# Interface substitutions in a minibinder against a PIG-L family deacetylase

Target, a PIG-L family deacetylase (possibly a single domain of it): MDSYKKIAIIVAHPDDEILWAGGTILNHPEWRCFIVSLCRKSDPDRAPKFSRVLKDLNAEGIMGDLNDGPEQFPLNGNDVEDTIMSLLPAMNYDLIISHHPKGEYTSHLRHTEVSRAVINLWNAGQIKAHELWLFAYEDGKRQYFPIPIKRADLYFPLAVDIWQHKYDIMTKIYGYGKDTWESQSTPKDEAFWQFTDSGKALNWLKSQENNESISVI

Starting minibinder, 92 residues: SLEGLTDDERVRVIAVEAAEELLRDYPNASTDEDVYWAAMTFFEYFEERGRRPSSVAEFEAAAQALVETRDPDFLAFARPRLRRAGLRPREQ

Modelled complex:
């Protein structure tokens, strides 16, 4: 009986919204999506491309400018949360979609930081939503491309034309050449872990953090 | 030690410097993302080989040695990962 109408999509980088959820977005043209990319607002190549992607999806969105240099210095969690709250329109969402706390493609610190911030804000009631979906992809540890997890709560095979549209956004709007990781990894199916209770999401996050995570050092 | 940087941040700077040196053999490398993925290769290599440096100084010496000596085990580990990132080394 769920009718999703207002969707927030909160990702670390321009392209994450397409790589991990582009087919799902394209399959739901009735969704009103607001897409937040927390990094790269000042990137003169990426920012115009993100705007063109929003137009292609008939979505609204905004970019932040969290540090995203190759060093990937850890961010203060309060700064990530404050950035999300400054960018995301204050409203009741039917659904939030965001990163898994262990990431989708090798341990990428920004994905982890955004995921933690979204879960914390949702549990604190600062982001209001009925549900949270987290990207569900097996990290190939750069030995193979990310694989959508078939046993995830939600698993969406993409029709060929939908996948082709997703791939065209990656290669023709974002400009990834055929030999890039992003174009080659573009998943043909999409999968999500589903949470309908923010307290359960937070407890689950804490259980993930008690395991030794793969860190840069 | 560098002012204001934690040990973790210092290691990340060292990894980026080693990655920039490694990528001199990859003429199509041009973006911060290319450098990031090359830097990750050092961390992945130490983890995979069960030899994680225990200090900033040890990390620096180990990472620099891998690049400076063109360590064949490291290069065999790194090349397919960089190729999957779309990076191609110089050819004869």

The site consisted mostly of target loops: G69 to P74, Y105 to H108, R142 to F145, and the hydrophobic C-terminal residues V216 and I217. The binder met these mainly with helices 1, 2 and 4 and the loop following helix 2.

All structures and outcomes came from computational prediction and comparison of the modelled interfaces, and none was measured. Each round altered the baseline, meaning the best design up to that point, and was judged against it. Substitutions always refer to the binder.

## Helix 2 aromatics and the following loop

Round 1 tested W37D. Binder W37, on helix 2, lay against target Y105, T106 and R142, and its backbone formed a hydrogen bond to R142. Predicted affinity fell sharply. The variant could not be placed on the target with confidence, so the aspartate's contacts were unknown. A small, charged side chain probably could not replace the broad surface that the indole ring offered to two target loops.

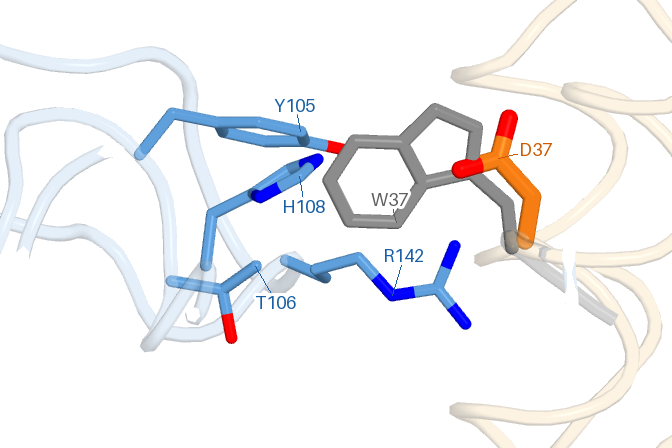
W37D laid onto the baseline pose near target Y105, T106, H108 and R142, with the old side chain in gray, the new one in orange and target residues in blue. Only one of the repeated predictions is pictured each time, with dashes for its possible hydrogen bonds; the text counts only contacts that most of the models share.

In round 2, Y36W enlarged the neighbouring aromatic residue, which touched target P70, Q72 and H108. By the model, this variant was far less likely to bind, and it was dropped. No reliable binding mode emerged. With the rest of the binder as it stood, the larger ring may have been hard to fit between these loops.

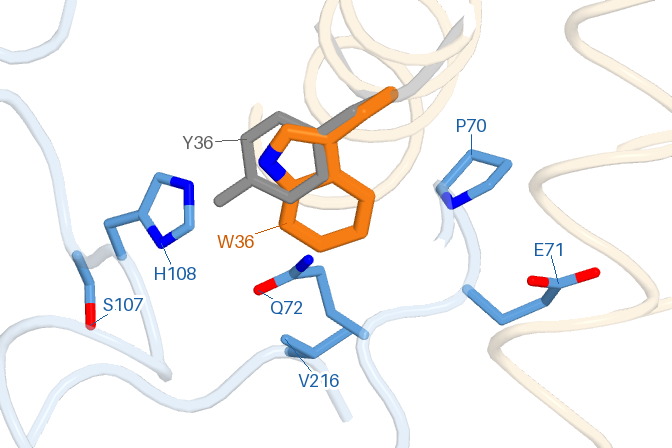
Y36W superimposed on the baseline pose, with target P70, Q72, S107 and H108.

Round 3 introduced R52W in the loop after helix 2, where the arginine rested against target I217 and hydrogen-bonded to its backbone. The substitution was predicted to diminish binding greatly, and the position of the binder became uncertain. It plausibly removed an attachment to the target's C terminus without supplying a workable replacement.

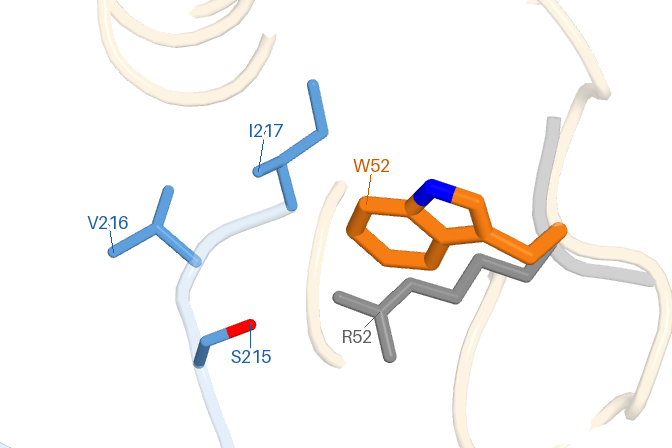
R52W overlaid on the baseline pose beside target S215, V216 and I217.

## Helix 1 and the flanking arginines

Round 4 made the substitution R12V on helix 1. Binder R12 donated hydrogen bonds to the backbone of target E71 and Q72 and lay along E71, F73, P74 and V216. The variant was predicted to bind much worse and gave no dependable complex. Valine is short and has no side-chain hydrogen-bond donor, so both roles of the arginine were probably lost.

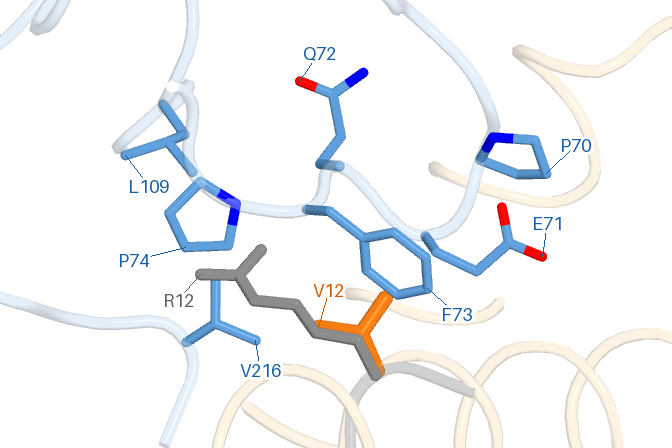
R12V placed on the baseline pose, with target P70 to P74 and V216.

Round 5 combined D8Y/R52S/R81D. Binder D8, on helix 1, only grazed target P74 and I217; binder R52 held target I217; and binder R81, on helix 4, leaned on target R142. A large fall in predicted affinity followed, with no trustworthy arrangement of the two chains. Losing two contacting arginines was a possible cause, but the effect could not be assigned to any one substitution.

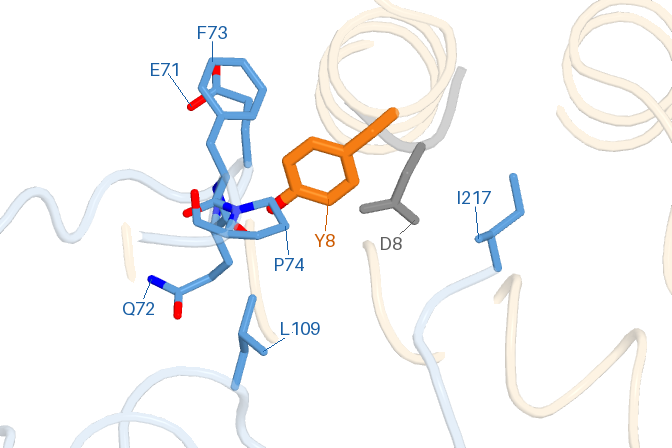
D8Y laid onto the baseline pose near target F73, P74 and I217.

In round 6, R12K put a different positive side chain in place of the arginine that bonded to the backbone of target E71 and Q72. The model rated binding far less likely, so the starting design remained the baseline. The lysine's contacts could not be established. Taken with R12V, this suggested that charge alone was insufficient, and that the target loop suited arginine's flat guanidinium group, which can donate hydrogen bonds in several directions.

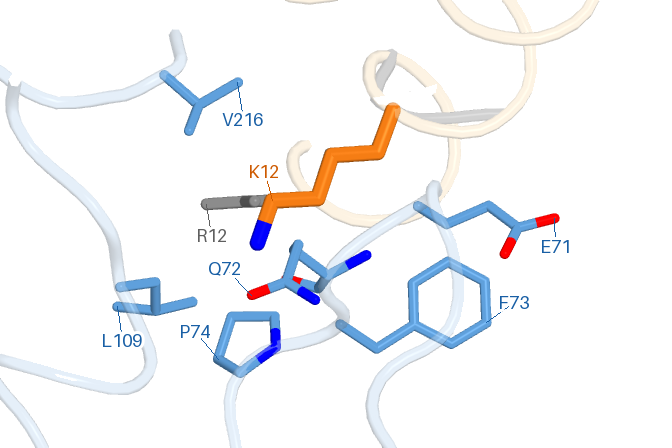
R12K superimposed on the baseline pose, with target E71 to P74 and V216.

## Helix 2 opposite target R142

Round 7 examined M40W, at a helix 2 position that made only marginal contact with target T106 and R142. Predicted affinity was essentially unchanged, and the methionine was retained. The tryptophan reached target S107 and V216, while binder R12 gained a hydrogen bond to the backbone of target I214. There appeared to be room for a large ring, although the added contacts brought no evident benefit.

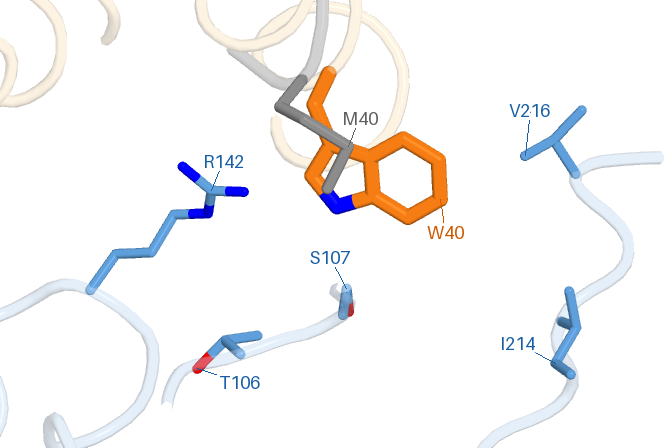
M40W with target T106, S107, R142, I214 and V216.

Round 8 shortened an acidic side chain on helix 2 through E44D. The glutamate had touched target R142 and formed a salt bridge with it. Predicted affinity rose, and the variant became the baseline. Aspartate preserved both interactions. Elsewhere, binder D8 met target S215, binder W37 met target W181, and binder R12 bonded to the backbone of target I214, while the hydrogen bonds from binder T41 and the W37 backbone to target R142 disappeared. The shorter side chain may have let the binder settle differently across the site.

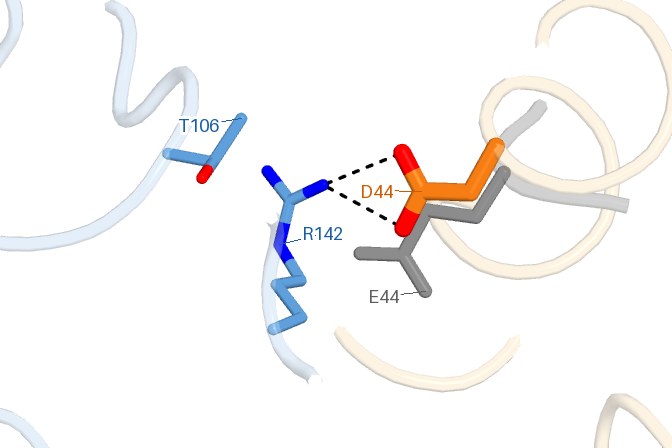
E44D beside target T106 and R142.

## Contacts around target P70 to P74

Round 9 applied Y36W to the baseline carrying D44. Here the tyrosine touched target P70, Q72 and H108 and also hydrogen-bonded to the backbone of target S107. The variant was predicted to bind far worse and had no well-defined placement. As in round 2, the extra bulk may have been poorly accommodated in this setting, and the bond to S107 may also have been lost.

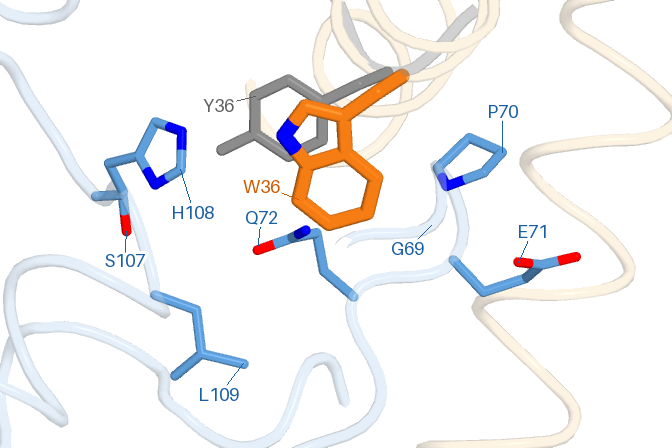
Y36W overlaid on the baseline pose among target P70, Q72, S107 and H108.

Round 10 tested V16L/Y36I/M40H. Binder V16, on helix 1, sat against target P70 and E71, binder Y36 spanned the target's P70 and H108 loops, and binder M40 now contacted target R142. Together the substitutions were predicted to diminish binding severely. The complex was too uncertain for new contacts to be read. Removing the aromatic ring at position 36 could have contributed, though its effect was inseparable from the other two changes.

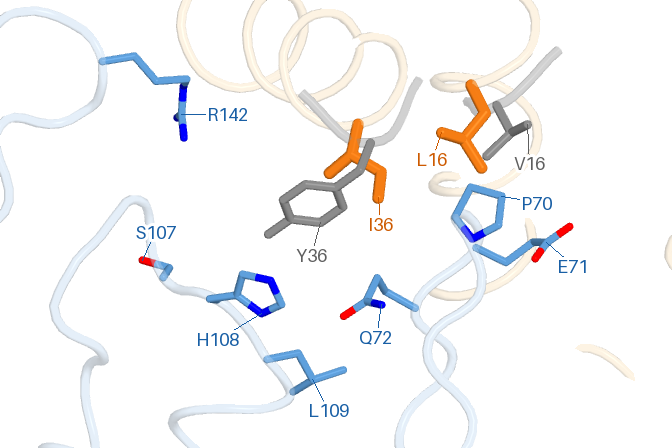
Y36I and V16L with target P70, E71, Q72, S107 and H108.

In round 11, R12K/D44A/R52K altered three polar contacts. Binder R12 bonded to the backbone of target Q72 and I214, binder D44 paired with target R142, and binder R52 bonded to the backbone of target S215 while touching V216 and I217. Predicted affinity dropped steeply, and the baseline stood. No credible complex was obtained. R12K had been damaging alone and might have sufficed here, but alanine also could not maintain the salt bridge.

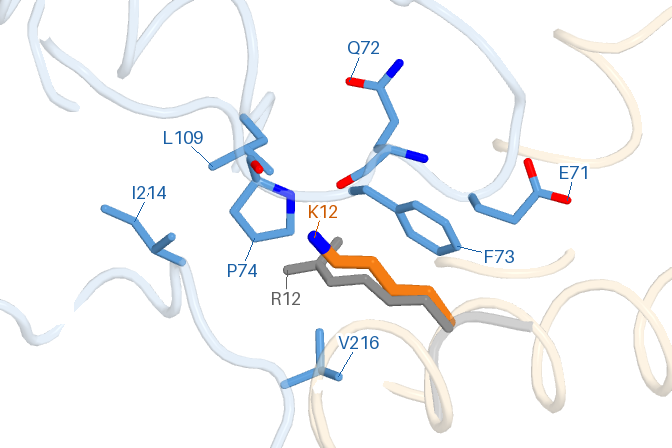
R12K placed on the baseline pose near target E71 to P74, I214 and V216.

## Helix 4 and target R142 to F145

Round 12 introduced R84L on helix 4. The arginine hydrogen-bonded to the backbone of target R142 and Q143 and lay across Q143, Y144 and F145. This substitution was predicted to boost binding and was carried forward with E44D. Leucine gave up the hydrogen bonds but contacted the whole target stretch from R142 to F145. A compact hydrophobic side chain probably suited this partly aromatic patch, and it also removed a positive charge near target R142.

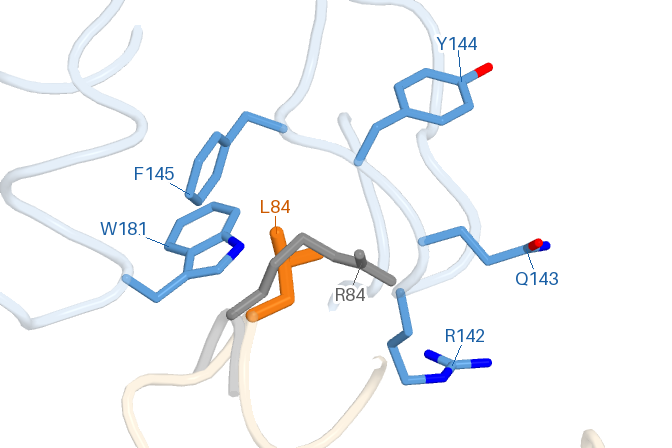
R84L with target R142, Q143, Y144, F145 and W181.

## The central loops and the target's C terminus

Round 13 combined Y36W/R52E/P53F. Binder Y36 touched target P70, Q72 and S107 and bonded to the S107 backbone. In the binder's loop, R52 lay against target V216 and I217 and bonded to the backbone of S215 and I217, whereas binder P53 scarcely reached I217. By the model, the variant was more likely to bind, and all three substitutions entered the baseline.

Binder W36 contacted target P70, Q72, Y105 and H108, binder F53 rested on target V216, and E52 made no persistent contact. Binder R12 regained its bond to the backbone of target E71, while binder L5 left target F73 and binder D8 lost its hydrogen bonds to target S215 and V216. Since Y36W alone had twice lowered predicted affinity, its effect appeared to depend on context. A hydrophobic hold on the target's C terminus may have replaced that of the arginine and allowed the larger ring to fit, but no substitution was isolated, and L84 had also been absent from those earlier rounds.

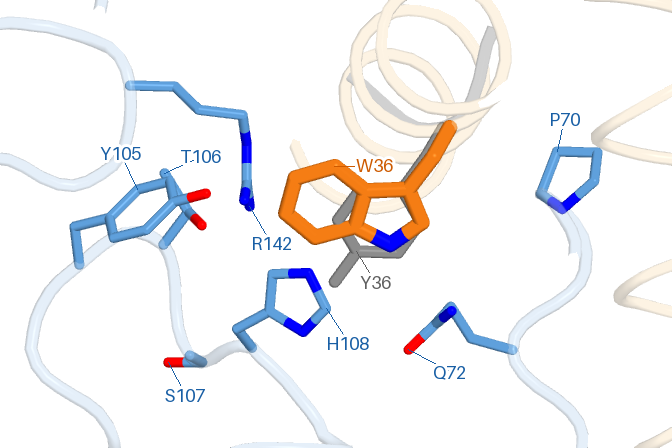
Y36W among target P70, Q72, Y105, S107 and H108.

Round 14 used F43Y to add a hydroxyl to a helix 2 ring that touched target V216. The variant was predicted to bind about as well as the baseline and was not adopted. Tyrosine contacted target I214 instead, and a salt bridge between binder E33 and target R46 was lost. Either ring seemed able to find a hydrophobic partner near the target's C terminus.

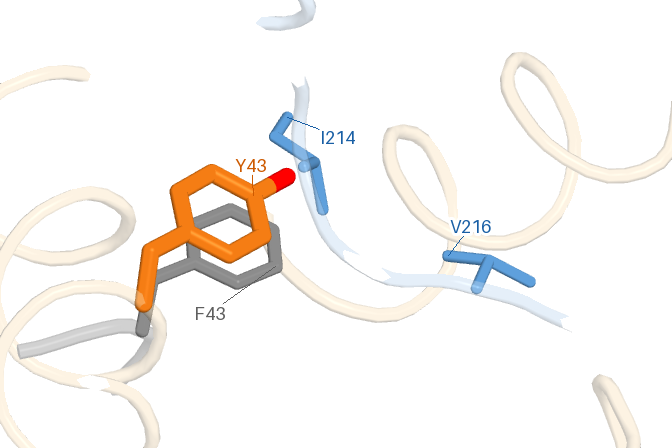
F43Y beside target I214 and V216.

In round 15, V13M lengthened a helix 1 side chain that lay against target F73. Predicted affinity stayed about level, so valine was kept. Methionine made the same contact, suggesting that either nonpolar residue could cover the ring. The salt bridge from binder E33 to target R46 was again lost, for no reason apparent from the local contacts.

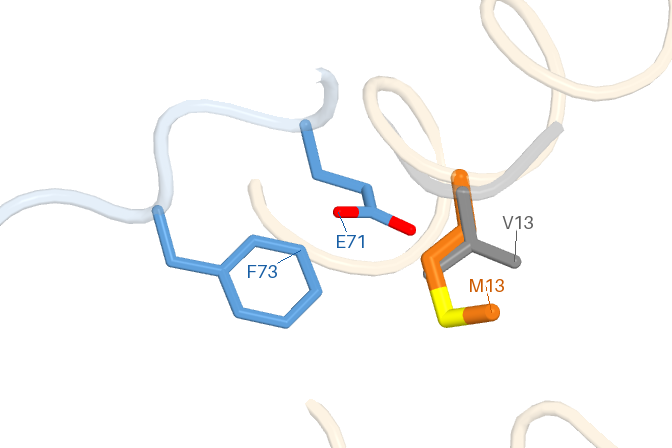
V13M with target E71 and F73.

## The interface as a whole

The best design was that of round 13. It differed from the start by Y36W/E44D/R52E/P53F/R84L and was predicted to bind far better.

Its sequence: SLEGLTDDERVRVIAVEAAEELLRDYPNASTDEDVWWAAMTFFDYFEERGREFSSVAEFEAAAQALVETRDPDFLAFARPRLRLAGLRPREQ

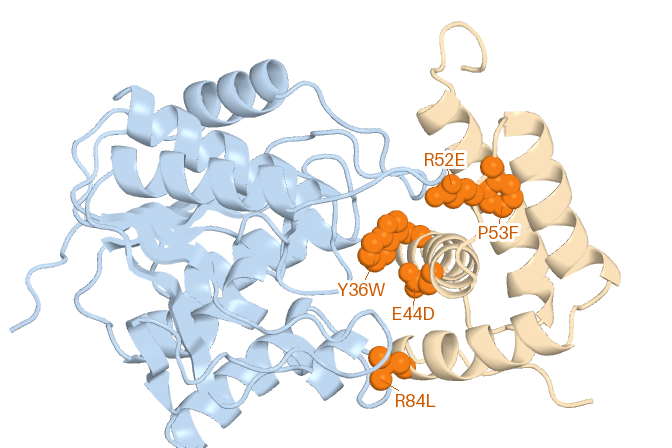
The whole final complex, with the target in pale blue, the binder in pale orange and side chains that differ from the start as orange spheres.

The predictions favored a binder that engaged several target loops at once. Against target P70 to P74, they favored arginine at binder position 12 for backbone hydrogen bonds, with nonpolar residues at 13, 16 and 35 covering target F73 and P70. Aromatic rings at binder positions 36 and 37 linked that loop to target Y105, T106, H108 and R142. Target R142 was better served by aspartate than by glutamate at binder position 44, and the patch around target Y144 and F145 by leucine than by arginine at 84. At the target's C terminus, the favored designs offered an aromatic ring at binder position 43, together with either R52 or the E52/F53 pair that accompanied W36.

Binder positions 13, 40 and 43 each tolerated a larger residue without predicted gain. The predictions argued against replacing R12, even with lysine, against a small acidic residue at 37, and against tryptophan at 36 or 52 as a lone substitution in the backgrounds tested.